A tryptophan one residue from the end of the chain marked this site on a DUF4283 domain-containing protein from Fagaceae. It sat on a strand that paired with the first strand of a 94-residue minibinder.

Target: MEKNSLVNTGLVGKLLSDRVINKNVIKAIILKAWRTSKSVQIVDLKENIFFFKFACEGDKKRILELGPWNIEGFPLILKRWHQNLSIEDMDFSSIPIWI

Starting binder: MKRIEVPVSDLKIFNKLLKKFKAENGDFKRYSDKEALDKIVKIAEKNDLDDFSEPTRSAFLEAARSLSSGSSSSSSSRDSRFLRFFIRFLFRIQ

Predicted structure:
């Protein structure tokens, strides 16, 4: 069964900034820092919340496991996207660290 | 591979330690990552670790124990990932 949804290859990211930062600047810095093998589509969801659609699972796993990311001095918290999960239900009160 | 969850509220504590580090030692770029971590651990030991949540405090203390034991570069990957997070994120070495 093929899934035709962003959630299969996506992560939701929240930049924990207490100030508004230009979205295009944030996106450019993120893409430069990540250096993924394939392109990443970035969709704006809310202020400081983005959906990252990866072209392959390998890039997604690498970016998630190398987190958390520091973007312009602020943490970028990445969470896996799952079916039936709304953005409002996602918990950004903690930072996952893989050890 | 194990995952821990660090509460965002702990970031205030890390930022406080960074400010104290700069006051006592200057710019972190003057030091290797290992030297900088050793100094920040000593600052934290002077300044009550009780403000950390339990998962964060345990990870910090484990990293400090590994560092003070004089372990070679072959320290566990668990310690290395926590140290990488601490150095890269909190000291803004990236």
């Amino acid at each position: 069964m093929e899934k035709n949804s962003l959630v299969n290859t996506g992560l939701v990211g929240k930049l924990l900034s207490d100030r508004v930062i230009n979205k295009n600047v944030i996106k450019a810095i993120i893409l430069k820092a990540w250096r993924t093998s394939k392109s990443v589509q970035i969709v704006d969801l809310k202020e400081n919340i983005f959906f990252f659609k990866f072209a392959c699972e390998g890039d997604k796993k690498r970016i998630l496991e190398l987190g958390p990311w520091n973007i312009e001095g602020f943490p970028l918290i990445l969470k896996r996207w799952h079916q039936n999960l709304s953005i409002e239900d996602m918990d950004f009160s903690s930072i996952p660290i893989w050890i | 591979m194990k995952r821990i969850e660090v509460p965002v509220s702990d970031l205030k504590i890390f930022n406080k330690l960074l400010k104290k580090f700069k006051a006592e030692n200057g710019d972190f770029k003057r030091y290797s990552d290992k030297e900088a971590l050793d100094k920040i651990v000593k600052i934290a030991e002077k300044n009550d670790l009780d403000d950390f949540s339990e998962p964060t405090r345990s990870a910090f203390l484990e990293a400090a124990r590994s560092l003070s034991s004089g372990s070679s570069s072959s320290s566990s990957s668990r310690d290395s990932r926590f140290l990488r997070f601490f150095i890269r994120f909190l000291f803004r070495i990236q």

The structures were modeled, so read every binding effect as a prediction rather than a measurement. Each round mutated the working design, meaning the best binder so far.

## Round 1: P7L, L11P, R92H

With P7L, L11P and R92H, predicted affinity fell, and no reliable pose emerged. Binder L11 had rested against target I95, while the other two only grazed the target. Proline may have disrupted the first helix, but it was not tested alone.

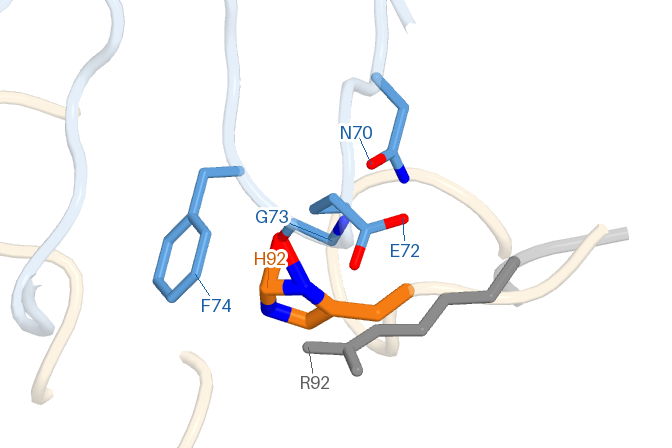
R92H near target N70 and G73, with the old side chain gray, the new one orange and target residues blue. Here and below, any dashes link polar atoms that lie close in one sampled model; the text counts only contacts that most of the models share.

## Round 2: L18E

Carrying L18E, the binder was expected to bind about as before. Neither side chain made a lasting target contact from this spot in the first helix. The mutation was not kept.

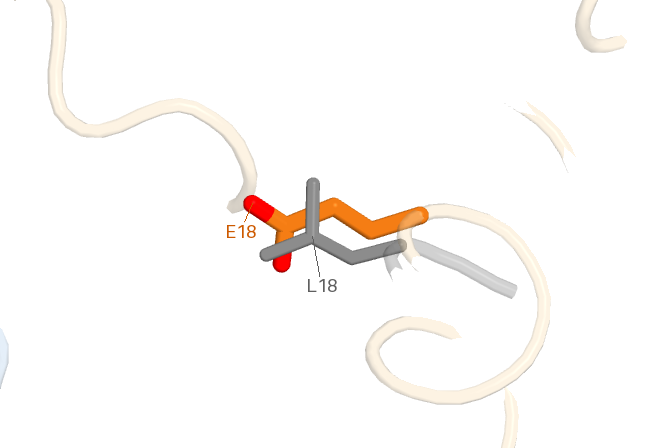
L18E, with no target residue close enough to draw.

## Round 3: E5R

E5R was predicted to weaken binding. On the binder's strand, E5 had formed a salt bridge with target K79, hydrogen-bonded to target S94 and touched target P96. Arginine might have repelled that lysine, though the variant could not be placed confidently.

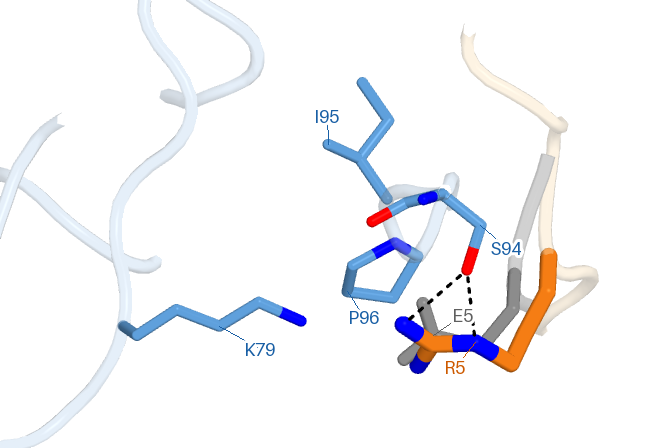
E5R beside target K79, S94 and P96.

## Round 4: V6S, L11A, R81L, Q94M

Modeled affinity dropped with V6S, L11A, R81L and Q94M, leaving the pose uncertain. Binder V6, L11 and R81 had covered target I97, I95 and W98/I99, respectively; binder Q94 had no stable partner. Shrinking two hydrophobic side chains was a plausible cause.

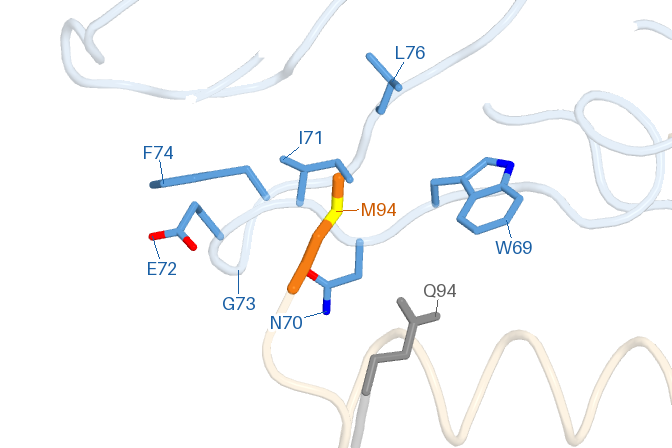
Q94M overlaid on the earlier design's pose, near target W69, N70 and F74.

## Round 5: M1L, R92Y, Q94L

After M1L, R92Y and Q94L, expected binding stayed about level. Binder L1 added contact with target E65, Y92 gained a backbone hydrogen bond to target N70, and L94 found no partner. Losses may have offset this: binder R81 left target W98, and binder F89 lost its bond to target N70. The starting design stayed.

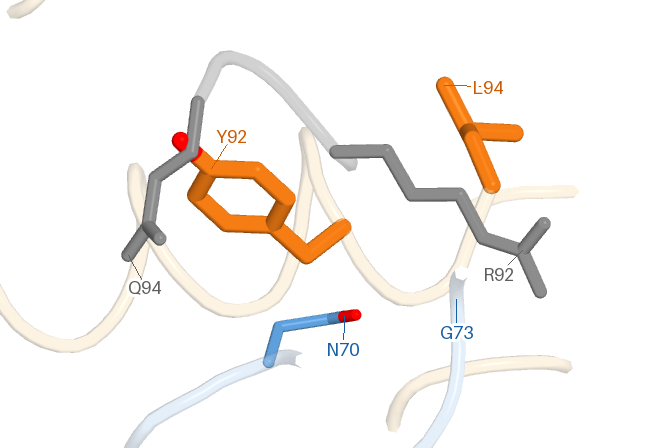
R92Y and Q94L with target N70 and G73.

## Round 6: E5Y

The prediction for E5Y was weaker binding, with no dependable pose. Like arginine, tyrosine removed the charge that had paired with target K79, though its bulk could also have mattered.

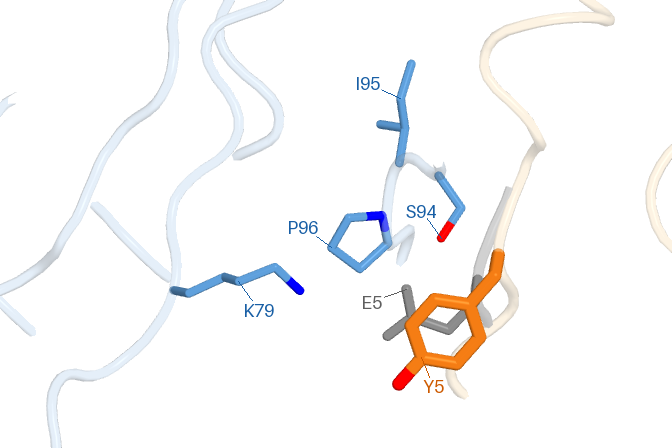
E5Y beside target K79, S94 and P96.

## Round 7: P7T

Predicted affinity rose sharply with P7T, which entered the working design. Both side chains only brushed target S93 and S94, so local contacts did not explain it. Replacing proline may have relaxed the strand's end and let the next helix settle: binder L11 moved from target I95 to P68, and binder N15 gained hydrogen bonds to target N70 and the G73 backbone.

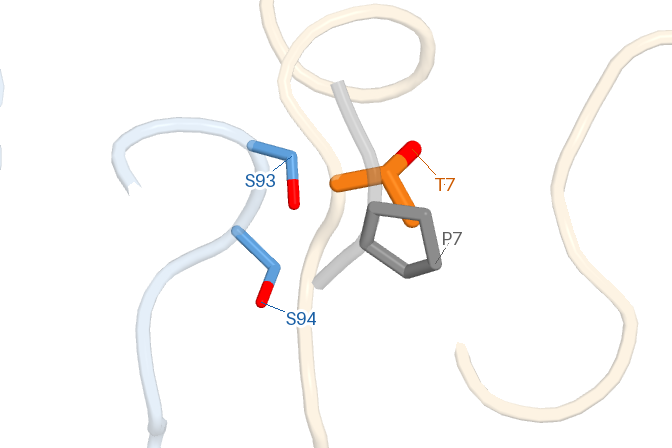
P7T next to target S93 and S94.

## Round 8: A59R

With A59R, the binder was expected to bind far less readily. The alanine, in the third helix, had lain just within reach of target I99. Arginine probably crowded that hydrophobic residue, but there was no trustworthy pose to check.

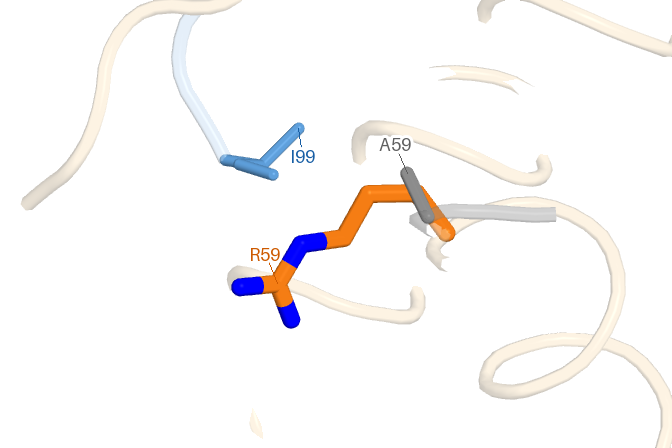
A59R near target I99.

## Round 9: V6S

V6S alone was predicted to weaken binding greatly, and the pose became uncertain. Binder V6 had paired backbones with target I95 while its side chain met target I97. Serine can make the same backbone bond, so the loss likely reflected valine's hydrophobic packing and preference for strands.

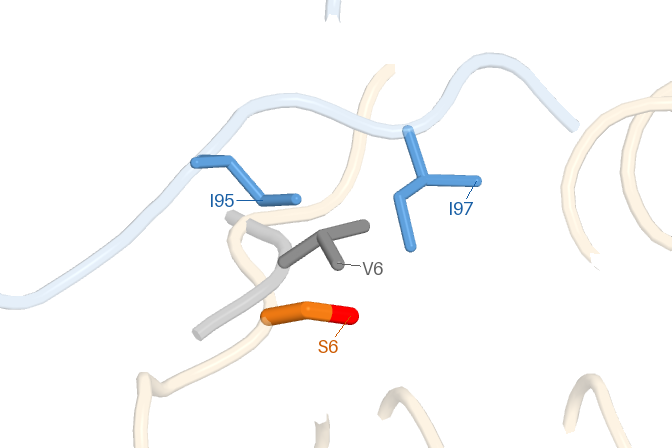
V6S with target I95 and I97.

## Round 10: V8A

Computed affinity improved with V8A, and it was carried forward. Alanine, early in the first helix, kept the backbone bond to target S93 but gave up target L16. Binder K12 took over that contact and binder L11 reached target I77, suggesting that the smaller side chain let the helix seat better.

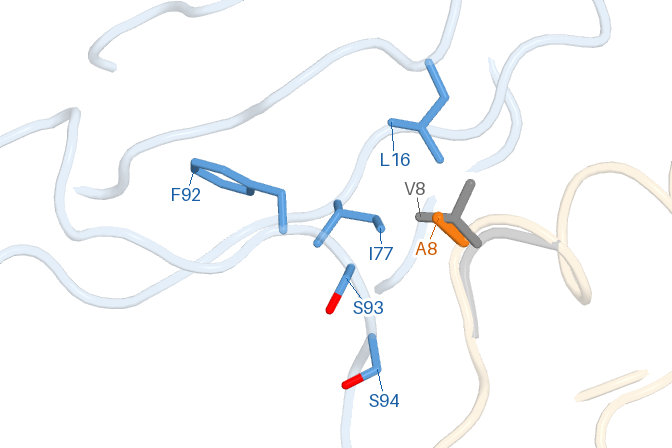
V8A among target L16, I77 and S93.

## Round 11: F85G, F89L, I93W

Given F85G, F89L and I93W, the binder was modeled as binding much less readily. In its fourth helix, G85 lost target P68 and I97, while L89 kept target P68 but lost W69, N70 and P75. The new tryptophan reached target P68, N70 and P75, which apparently could not make up for two missing rings.

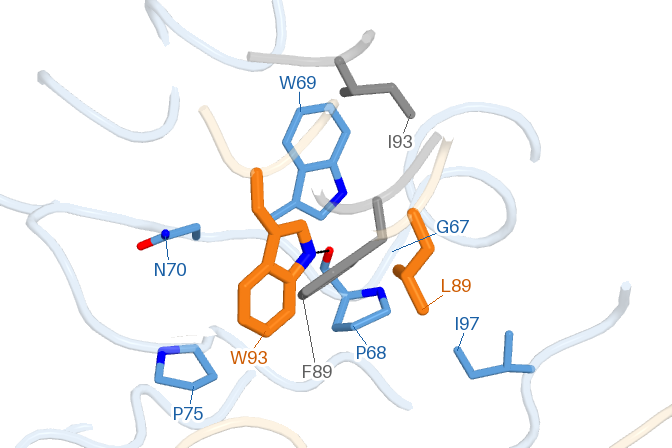
F89L and I93W near target P68, N70 and P75, with the old binder overlaid on the new pose.

## Round 12: K2Y, E5M, F89T

Together, K2Y, E5M and F89T were predicted to weaken binding severely. Binder Y2 preserved the backbone pairing with target I99, and M5 lay against target I95 and P96. Binder T89 retained only target P68, making the lost aromatic ring the likeliest culprit.

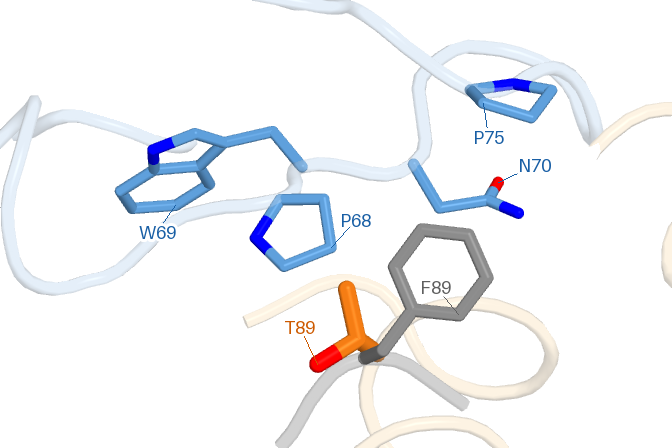
F89T with target P68, W69, N70 and P75.

## Round 13: K2I, E5M, R92Q

Predicted affinity increased with K2I, E5M and R92Q, and all three were kept. Binder I2 held the pairing with target I99, M5 traded a hydrogen bond for packing along target S94, I95 and P96, and Q92 bonded to the target's N70 backbone. No single mutation could be credited. The salt bridge to target K79 had already gone, perhaps making glutamate easier to replace.

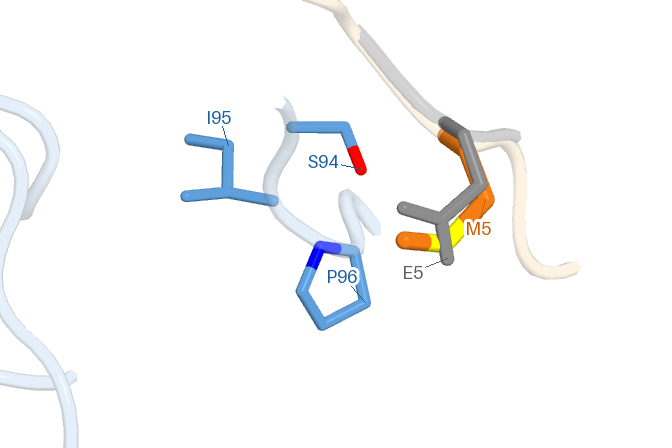
E5M along target S94, I95 and P96.

## Round 14: L11F, K12R, Q94Y

With L11F, K12R and Q94Y, much poorer binding was expected. Binder F11 touched target I95 instead of I77, R12 lost target L16, and Y94 stayed unengaged. The bond from binder N15 to target N70 also vanished, so the larger ring may have displaced the first helix.

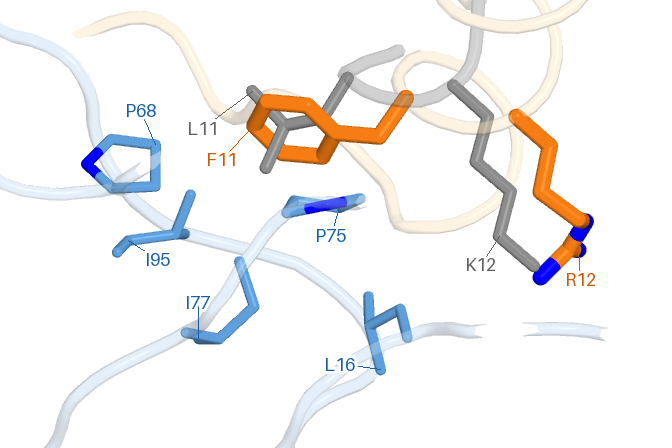
L11F and K12R among target L16, P68, I77 and I95.

## Round 15: M5I, R81I, F85M

The computation favored M5I, R81I and F85M far less than the working design. Binder I5 kept only target P96, and M85 lost target I97, although I81 still touched target I99. Thinner coverage of the target strand probably hurt, even though every replacement was hydrophobic.

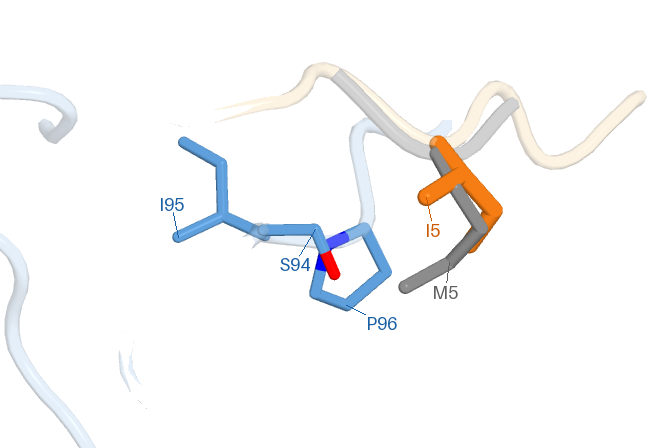
M5I beside target S94, I95 and P96.

## Round 16: S74E, S76G, F89Y, I93N

Modeled affinity improved with S74E, S76G, F89Y and I93N, giving a new working design. The first two sat in a binder loop without steady target contacts. Binder Y89 kept a ring against target P68, W69 and N70. Binder N93, unlike the isoleucine it replaced, touched target A33 and bonded to the target's N70 backbone, a possible source of the gain.

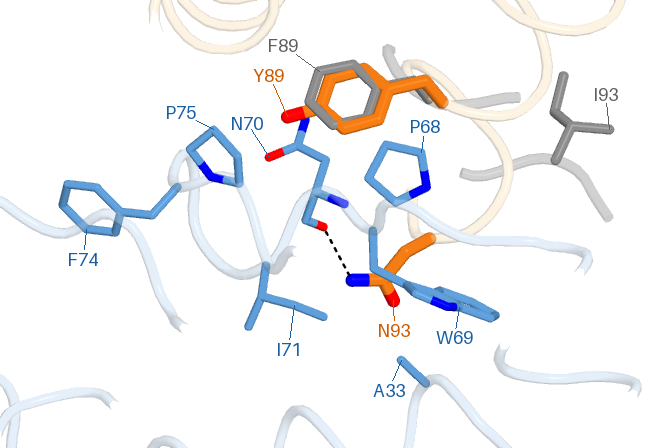
F89Y and I93N near target A33, P68, W69 and N70.

## Round 17: M1S

Bearing M1S, the binder was expected to bind much as before. Methionine had leaned on target W98 and I99, whereas serine only skimmed them, so that packing seemed dispensable. The working design kept methionine.

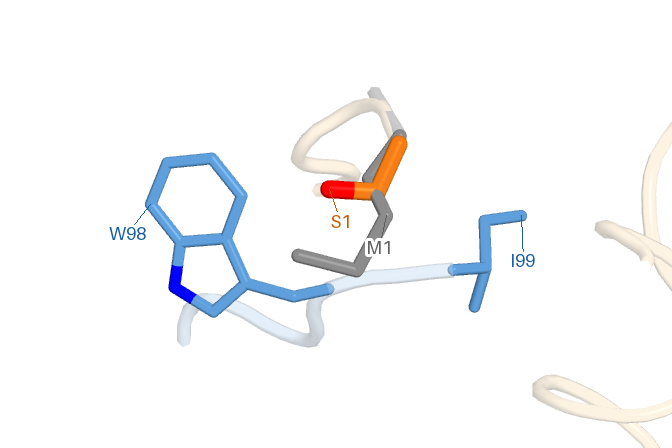
M1S beside target W98 and I99.

## Round 18: R3H, N15E, Y89N

R3H, N15E and Y89N were predicted to weaken binding substantially. Binder H3 still met target P96 and W98. Binder E15 kept a bond to target N70 but lost the one to the G73 backbone, perhaps because glutamate lacks asparagine's donor group. Binder N89 scarcely reached target P68 and N70, again implicating ring loss.

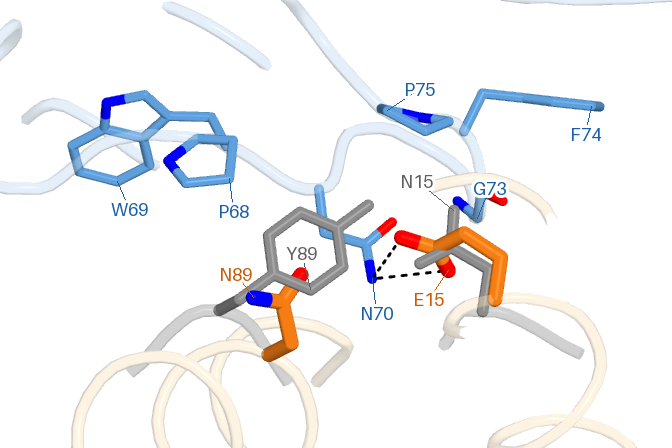
N15E and Y89N with target P68, W69, N70 and G73.

## What the predictions favored

The best design came from round 16 and was predicted to bind far better than the start. It carried K2I, E5M, P7T, V8A, S74E, S76G, F89Y, R92Q and I93N.

Final binder: MIRIMVTASDLKIFNKLLKKFKAENGDFKRYSDKEALDKIVKIAEKNDLDDFSEPTRSAFLEAARSLSSGSSSESGSRDSRFLRFFIRYLFQNQ

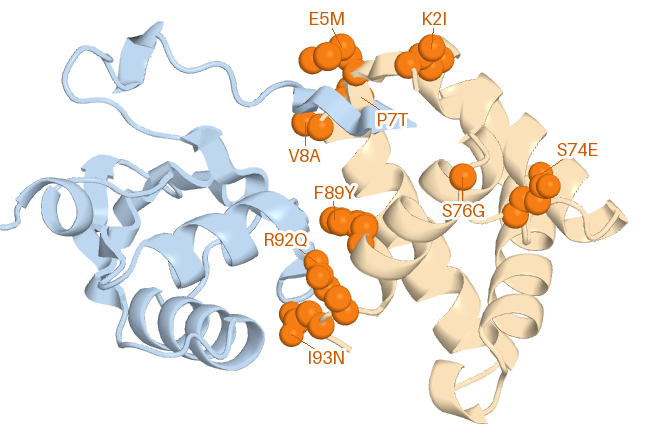
The final complex, with the target pale blue, the binder pale orange and side chains changed from the start as orange spheres.

The predictions favored backbone pairing from binder positions 2, 4, 6 and 8 to target I99, I97, I95 and S93. Single mutations supported valine at 6, threonine over proline at 7, and alanine over valine at 8. They argued against arginine at 59 and, in the starting design, arginine or tyrosine at 5, where methionine was later accommodated.

Around target P68, N70 and G73, the evidence came from combined mutations and was less certain. Favored binders had leucine at 11, asparagine at 15, aromatic rings at 85 and 89, and amides at 92 and 93 that could bond to the target backbone. Every variant that replaced binder L11 or removed either ring was predicted to bind worse, making those the changes to avoid.